The starting design is a 90-residue minibinder, modelled against the ribonuclease P protein component from Planctomycetota.

Target sequence: MSMNQMSMAEGVVEIAEPVKRLTLPKNRRLVSNRQFKAVLDRRRRAGDALLTLWVAENRCGHARLGVSVGKSCGNAVVRNRLKRLMREAFRLSQEQVPAGYDYVLMISAGMARKLKHPKHGPETVRSLTRQKVQTSLLALARTCFETDSAGRSRPQSNGPQHGSAQ

Starting design: EPVVFRVRVRGRERELRLDPSSSAEILGAGDQRDERGRPYLSVLVRYRDRQITLRVFEADERLRRALRRAAREGRLPLSDDFLRDLLRAR

Predicted complex (target, then binder):
């Protein structure tokens, strides 16, 4: 039996386009140290050679993003470019990650070392693209959520912070 | 054999052909709900230097698994013809 017969037997499949351009408005960004700490305290993360991604459940029903780029990654121009790449990558990927979570993106320690190299840092910055950041982000998100379903590395806390805010 | 699904786009039936030779790629797929609570699979597609988001409603489990597998592997592009029709049909 061919795939075509199975698809027709399962009824109607509809494909549509988004009505509006995807956005990442200010209220979908994490800005305070308290917000960042809340995500990091859940200790649910994944990393690769480029990024580290932290995730935590939220209560607002949509994804929010915080970016953290330390001074070890370069000067203000470099850091602002990295933040922009990370925000753009997330903005364009937000429907492909779970909606009820806060996300914190960081530059990995290994990449930070490459970025601060006196001679090779500038070329490393130029080689980073939104597409590379986006590919890493989507892979890390899969890791964060697949690992959670198979077995959390620390006890799930539904304590006062989570349950009392009901 | 090629993986082909029948789909409806803007009221017209078309074939959704997963073709490794195409210039389009599937970058990711995620479960979403619209404002009315209707579930859909949001599929991120790269076509040339553009990214396109497709919302797939009422996909059966075979199509959903195929699209999720394509997104994990990054290697099952959609045909250029399908994408061009989708972008120009207004």
């Amino acid at each position: 039996m061919s795939m075509n017969q199975m698809s027709m037997a399962e009824g109607v499949v509809e494909i549509a386009e988004p009505v509006k351009r995807l956005t990442l408005p200010k209220n979908r960004r994490l800005v305070s140290n308290r917000q960042f700490k809340a995500v990091l305290d859940r200790r649910r993360r994944a990393g690769d050679a480029l990024l580290t991604l932290w995730v935590a459940e939220n209560r607002c029903g949509h994804a929010r993003l915080g970016v953290s780029v330390g001074k070890s990654c370069g000067n203000a121009v470099v850091r602002n470019r990295l933040k922009r790449l990370m925000r753009e990558a997330f903005r364009l990927s937000q429907e492909q990650v779970p909606a009820g979570y806060d996300y914190v993106l960081m530059i990995s320690a290994g990449m930070a070392r490459k970025l601060k190299h006196p001679k090779h840092g500038p070329e490393t910055v130029r080689s980073l693209t939104r597409q590379k950041v986006q590919t890493s982000l989507l892979a890390l998100a899969r890791t964060c959520f697949e690992t959670d379903s198979a077995g959390r590395s620390r006890p799930q806390s539904n304590g006062p912070q989570h349950g009392s805010a009901q | 054999e090629p993986v082909v699904f029948r789909v409806r786009v803007r009221g017209r039936e078309r074939e959704l052909r997963l073709d490794p030779s195409s210039s389009a790629e599937i970058l990711g797929a995620g479960d979403q709900r619209d404002e009315r609570g209707r579930p859909y699979l949001s599929v991120l597609v790269r076509y040339r230097d553009r990214q396109i988001t497709l919302r797939v409603f009422e996909a059966d489990e075979r199509l959903r698994r195929a699209l999720r597998r394509a997104a994990r592997e990054g290697r099952l592009p959609l045909s250029d013809d399908f994408l061009r029709d989708l972008l120009r049909a207004r």

The binder holds an extended loop near the target's N-terminus between two of its strands. On strand 1, Arg8 makes backbone hydrogen bonds with the target's Val13 and Ile15. Strand 5 and the loop after it do the same through Arg55 and Phe57, which pair with the target's Ala16 and Glu14. The binder's Val7, Leu54, Val56 and Leu63 provide nonpolar surroundings for Val13 and Ile15, while its Arg10, Arg38 and Arg55 form salt bridges with the target's Glu17, Glu14 and Glu95, respectively.

A second patch faces the target's helices. Here the binder's Gln32, Ser42 and Leu44 gather around Glu95 and Gln96, and its Gln51 hydrogen-bonds to Arg130 and Gln134.

All structures and binding effects described here are computed rather than measured. Each mutant is built on, and compared with, the best design so far.

## Arg62Glu

Arg62Glu is predicted to destabilize the complex with the target. Arg62, in the binder's first helix, has no lasting contact with the target, whereas the glutamate hydrogen-bonds to the target's Ser7 and rests against Ala9. The binder's Glu58 and Asp60 also gain contacts nearby, but its Ser42 loses a backbone hydrogen bond to the target's Gln96. Extra contacts evidently need not add up to a better interface, and Arg62 stays.

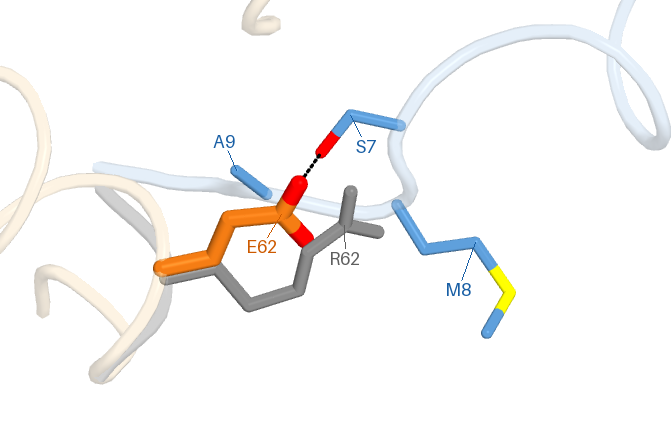
Arg62Glu near the target's Ser7, Met8 and Ala9, with the old side chain in gray, the new one in orange and target residues in blue. Dashes in these pictures mark polar contacts in a single prediction; the text goes by what most predictions agree on, which may be fewer bonds.

## Glu1Met

Taken on its own, Glu1Met appears to favor binding in the prediction. It replaces an acidic side chain with a nonpolar one at the binder's N-terminus. Neither residue makes steady contact with the target, so the contacts do not explain the gain. Met1 is carried forward in the new best design so far.

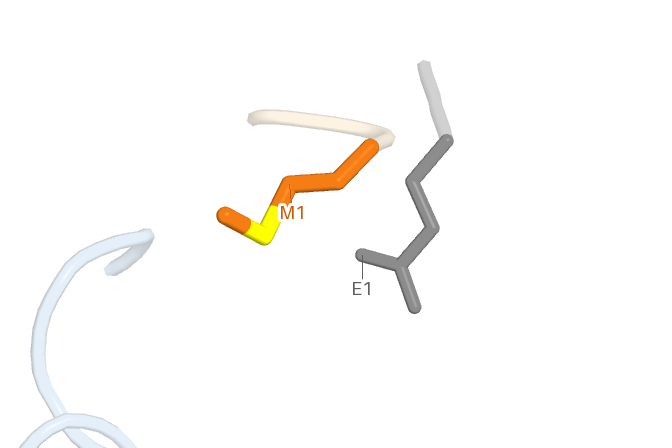
Glu1Met, with no target residue close enough to be drawn.

## Phe5Met

For Phe5Met, the computed result is a loss in binding relative to the best design so far. Phe5, on strand 1, does not steadily touch the target, and methionine only grazes the target's Ala9. A few contacts appear elsewhere, including a hydrogen bond from the binder's Arg46 to the target's Thr135. The aromatic ring may support the binder's own fold better than a flexible methionine does, and it is kept.

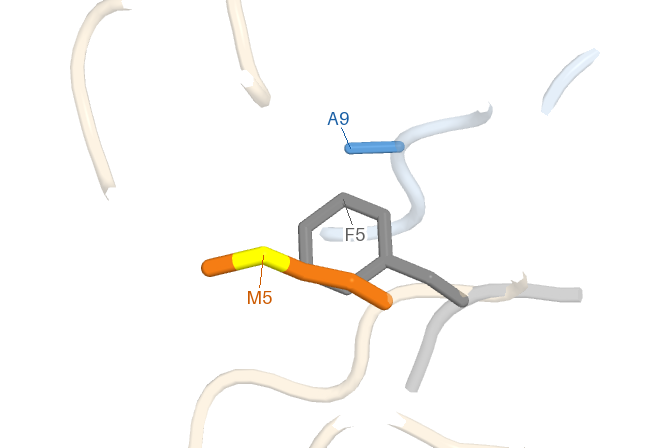
Phe5Met beside the target's Ala9.

## Arg55Ser

As far as predicted binding goes, Arg55Ser is detrimental. From strand 5, arginine lies against the target's Ala16 and forms a salt bridge with Glu95, linking the extended loop to the helical patch. Serine is short and uncharged, and only brushes the target's Glu14 and Ala16. Losing both the charge pair and the packing probably accounts for the decline, so Arg55 remains.

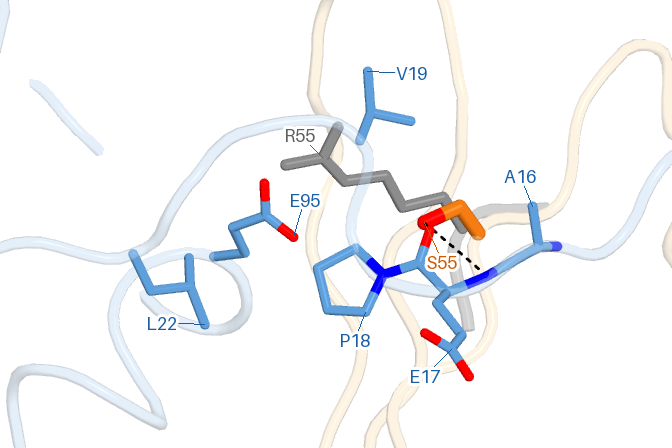
Arg55Ser with the target's Ala16 to Val19, Leu22 and Glu95.

## Arg6Ile

Swap in Arg6Ile and the binder is expected to bind more weakly. Arg6, on strand 1, makes only glancing contact with the target's Gly11, and isoleucine is similarly tentative with Ala9, Glu10 and Gly11. Although isoleucine generally suits a strand, it finds no firm packing here. Removing a positive charge near an acidic loop could contribute, but no lost salt bridge supports that idea. The mutation is dropped.

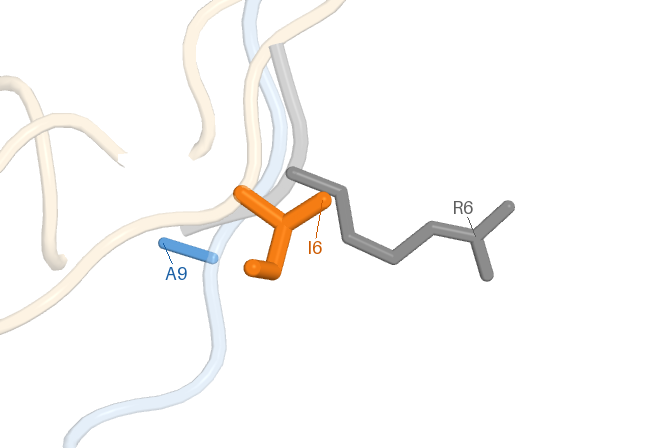
Arg6Ile next to the target's Ala9.

## Gly28Ser

Gly28Ser strongly destabilizes the modelled complex. Gly28, on strand 3, lies just within reach of the target's Gln96. Serine presses against that glutamine and hydrogen-bonds to it, but the binder's pose shifts as well. A plausible reading is that the original fit depends on having no side chain here, and that one hydrogen bond cannot repay the disturbance. Gly28 is retained.

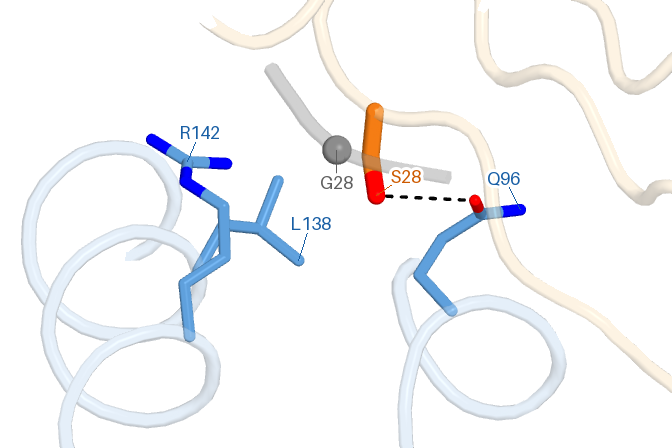
Gly28Ser with the target's Gln96, Leu138 and Arg142.

## Arg55Gly

Arg55Gly appears to disfavor binding, and the predicted loss is large. Like serine, glycine gives up the salt bridge to the target's Glu95 and keeps only faint contact with Glu14 and Ala16. Its larger penalty may reflect added backbone flexibility in a strand that has to pair with the target. Both substitutions point to the value of the long, charged arginine, which stays.

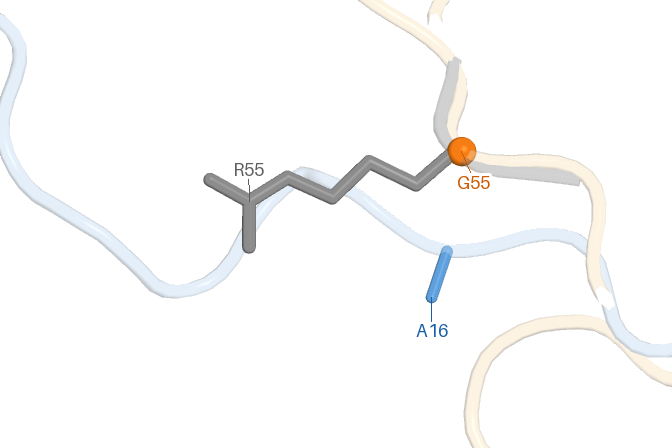
Arg55Gly beside the target's Ala16.

## Arg62Ile

The Arg62Ile mutant falls behind the best design so far in predicted binding. Isoleucine skims the target's Ala9, where arginine has no steady contact, and the binder's Asp60 settles against the same alanine. An acidic and a nonpolar replacement have now both fared worse. Arginine may help through its positive charge or its good fit to a helix, though the contacts do not establish either. It is kept again.

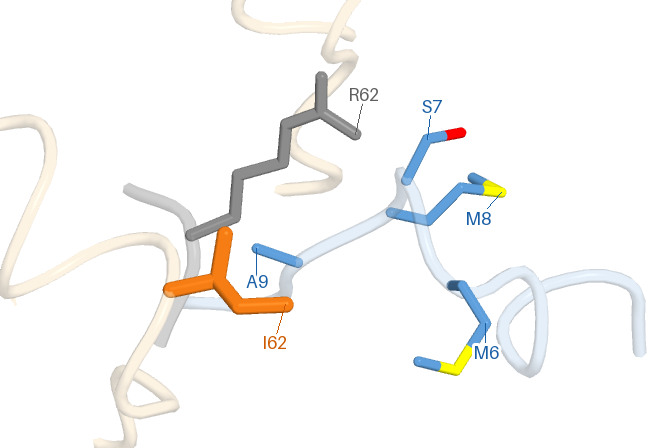
Arg62Ile near the target's Met6, Ser7, Met8 and Ala9.

## Ala29Ile

For computed binding, Ala29Ile is essentially neutral. On strand 3, alanine and isoleucine alike make only marginal contact with the target's Gln96. The position seems to have room for a branched side chain, but the extra nonpolar surface finds nothing useful to cover. With no clear gain, Ala29 stays.

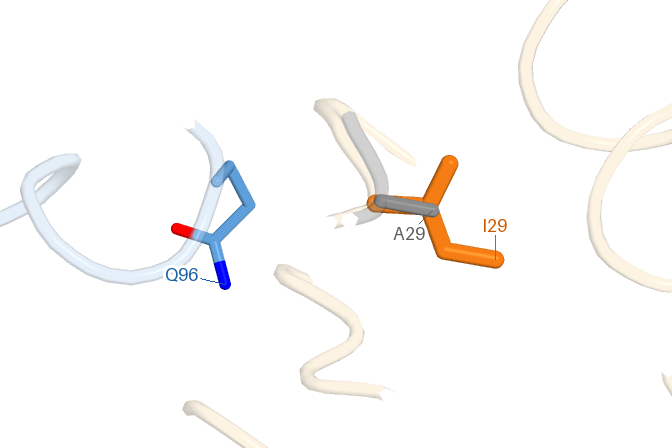
Ala29Ile beside the target's Gln96.

## Glu13Arg

With Glu13Arg, the binder ends up a weaker predicted partner. Glu13, on strand 2, has no persistent target contact, and arginine only just reaches the target's Glu10. The binder's Arg8 gains a salt bridge to that glutamate, which would ordinarily look helpful. The contacts leave the loss unexplained, but they show that adding positive charge near an acidic loop is no guarantee of improvement. Glu13 is retained.

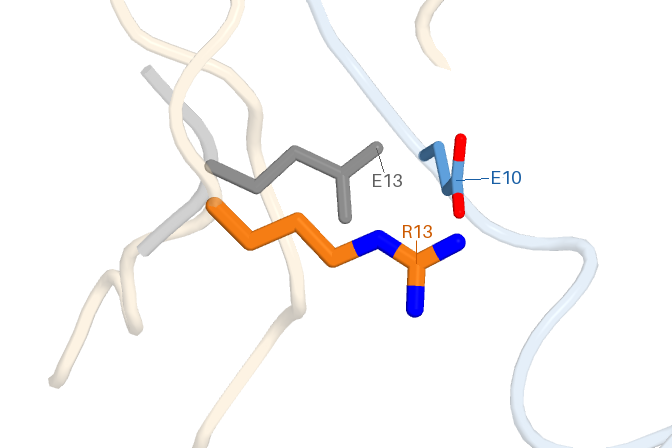
Glu13Arg near the target's Glu10.

## Gln32Arg

Gln32Arg is predicted to stabilize the complex. Gln32, on strand 3, lies against the target's Glu95 and hydrogen-bonds to its backbone. Arginine keeps the packing, extends it to Ala99, and hydrogen-bonds instead to the backbone of Gln94 and Val97.

These target residues lie where a helix gives way to a loop, a setting that often leaves carbonyl oxygens exposed. Arginine's length and its several hydrogen-bond donors suit such a site, which probably explains the gain. The best design so far becomes Glu1Met/Gln32Arg.

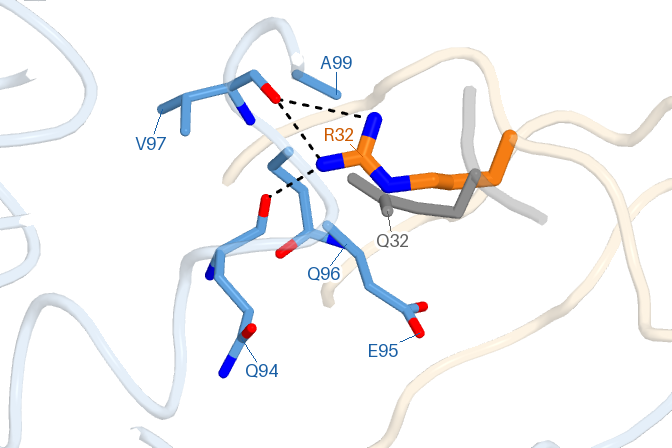
Gln32Arg with the target's Gln94 to Val97 and Ala99.

## Ala29Phe

By itself, Ala29Phe appears to disfavor binding in the model. Despite its size, phenylalanine touches the target's Gln96 as lightly as alanine does. Elsewhere, the binder's Arg6 gains a backbone hydrogen bond with the target's Val13, while its Leu54 loses contact with Ile15. Since isoleucine was tolerated, the larger, rigid ring may exceed what this position comfortably holds. Ala29 remains.

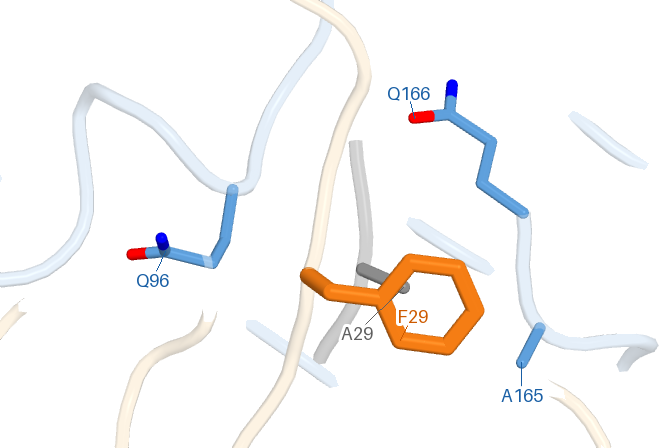
Ala29Phe with the target's Gln96, Ala165 and Gln166.

## Gln51Asn

For Gln51Asn, the computed result is a gain over the best design so far. The mutation shortens a strand 5 side chain by one methylene while preserving its amide. Asparagine keeps the hydrogen bond to the target's Gln134 and adds packing against Leu92.

Other binder residues adjust too: Leu44 meets the target's Ser93, Leu54 trades Ile15 for Pro18, and Leu87 joins it at that proline. The shorter side chain may let the surfaces seat more closely. Glu1Met/Gln32Arg/Gln51Asn is carried forward.

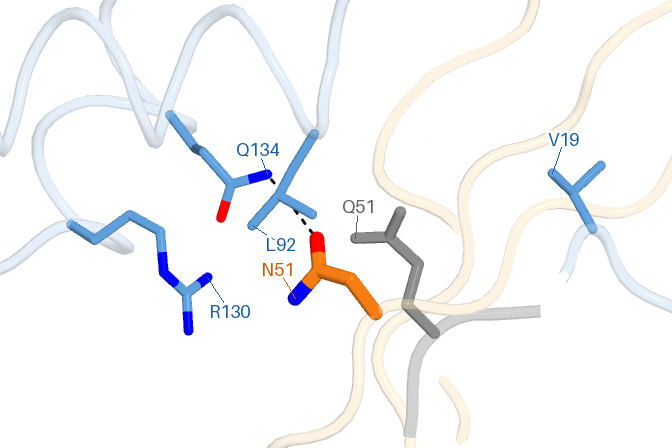
Gln51Asn among the target's Val19, Leu92, Arg130 and Gln134.

## Arg8Tyr

Arg8Tyr is highly detrimental to predicted binding. Arg8 rests against the target's Val12 and pairs through its backbone with Val13 and Ile15. Tyrosine still touches Val12 and adds Ala9, but its backbone partners become Gly11 and Val13, and the pose shifts.

The binder's Phe5 and Arg6 now engage the target's Glu10, while its Val7 loses Ile15 and its Arg10 loses the salt bridge to Glu17. A side chain can thus influence backbone pairing, and this altered alignment seems a poor exchange. Arg8 stays.

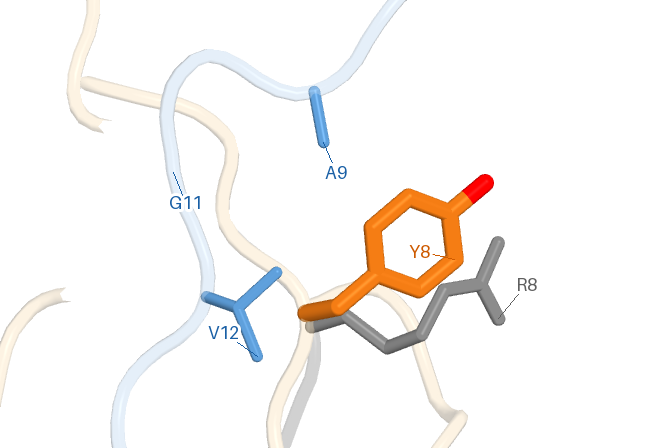
Arg8Tyr with the target's Ala9, Gly11 and Val12.

## Glu58Leu

Introduce Glu58Leu and the expected binding becomes much weaker. In the loop after strand 5, glutamate sits against the target's Gly11, whereas leucine contacts Val13. That looks like a good nonpolar match, but the binder's Leu63 loses its own contact with Val13, suggesting that the two leucines compete.

The binder's Leu86 gains the target's Ile15, yet its Leu44 and Asn51 lose Ser93 and Leu92, the helical contacts acquired with Gln51Asn. Glu58 is kept.

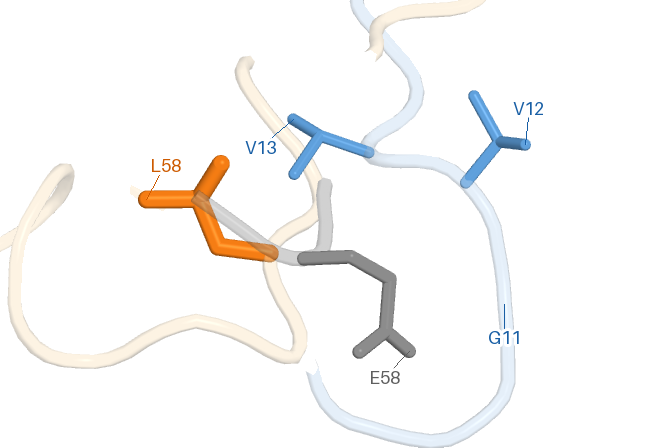
Glu58Leu beside the target's Gly11, Val12 and Val13.

## Arg32Gln

Arg32Gln, which restores the original glutamine, greatly destabilizes the predicted complex. The hydrogen bonds to the target's Gln94 and Val97 backbone give way to bonding with the backbone of Glu95, and contact with Ala99 disappears.

The pose also shifts much as it does with Arg8Tyr: the binder's Phe5 and Arg6 engage the target's Glu10, Val7 and Arg8 lose their hold on Ile15, and Arg10 no longer lies against Glu17. This suggests that Arg32 helps position the whole binder, even with Asn51 present. It is retained.

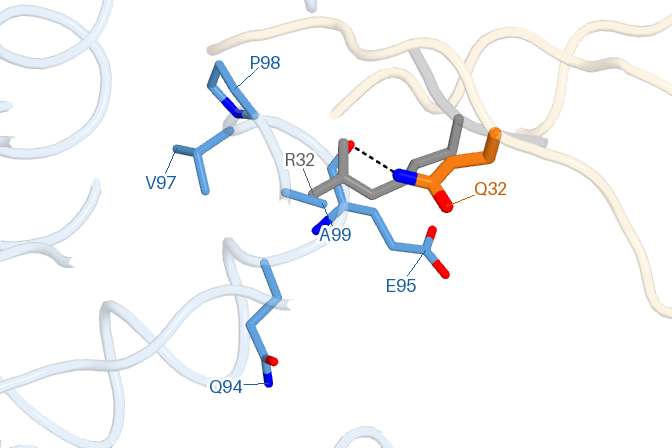
Arg32Gln with the target's Gln94, Glu95, Val97, Pro98 and Ala99.

## Ala29Pro

Ala29Pro appears to disfavor binding severely in the prediction. Alanine only grazes the target's Gln96, and with proline the model cannot place the binder reliably, so no new contacts can be trusted. Proline lacks a backbone NH and restricts backbone geometry, so it may disrupt strand 3 in a way that isoleucine and phenylalanine do not. Ala29 stays.

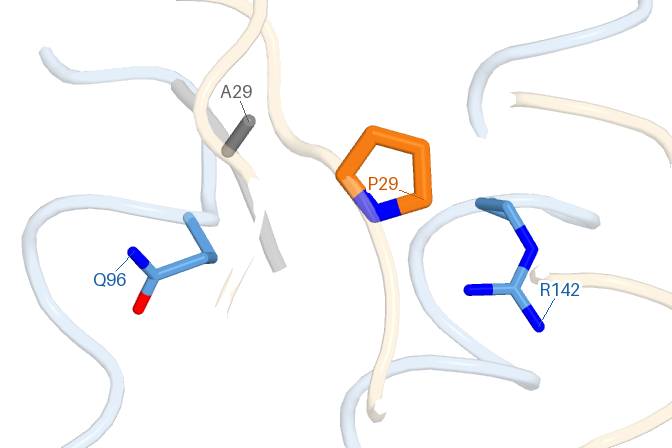
Ala29Pro with the target's Gln96 and Arg142.

## What the target wants from a binder

The best design overall is Glu1Met/Gln32Arg/Gln51Asn. It has a confidently modelled interface and is predicted to bind far better than the starting design.

Final design: MPVVFRVRVRGRERELRLDPSSSAEILGAGDRRDERGRPYLSVLVRYRDRNITLRVFEADERLRRALRRAAREGRLPLSDDFLRDLLRAR

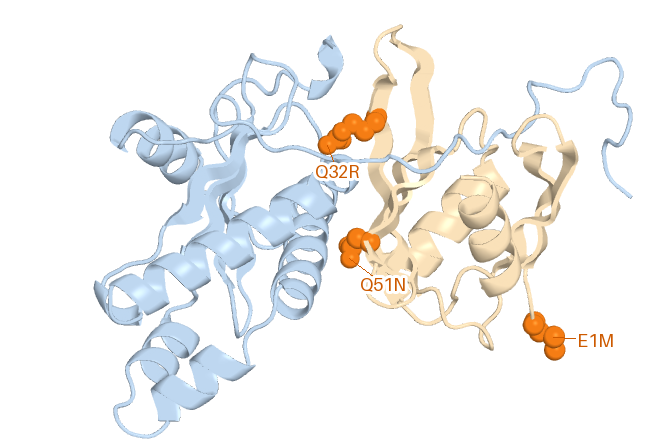
The whole final complex, with the target in pale blue, the binder in pale orange and the side chains that differ from the start as orange spheres.

The predictions favor a binder that pairs with the target's loop from Val13 to Val19, using the backbones of Arg8, Thr53, Arg55 and Phe57. Nonpolar side chains line this pairing: the binder's Val7, Val9, Val56, Leu63 and Phe82 around the target's Val13 and Ile15, and its Ile52, Leu54, Leu86 and Leu87 around Pro18. Arginines at binder positions 10, 38 and 55 meet the target's Glu17, Glu14 and Glu95, although only position 55 was tested by mutation.

At the helical patch, the predictions favor a long hydrogen-bond donor at binder position 32 to reach the target's Gln94 and Val97 backbone, and a short amide at 51 to meet Leu92 and Gln134. The binder's Ser42 and Leu44 complete the contact around Glu95 and Gln96. Met1 is also preferred, for reasons the contacts do not reveal.

They argue against shortening the binder's Arg32 or Arg55, adding a side chain at Gly28, or introducing tyrosine at 8, leucine at 58, or phenylalanine or proline at 29. New contacts with the target's Ser7 to Glu10 repeatedly accompany weaker predicted binding, so preserving the strand pairing and the hold on the helical patch looks more valuable than reaching farther along the loop.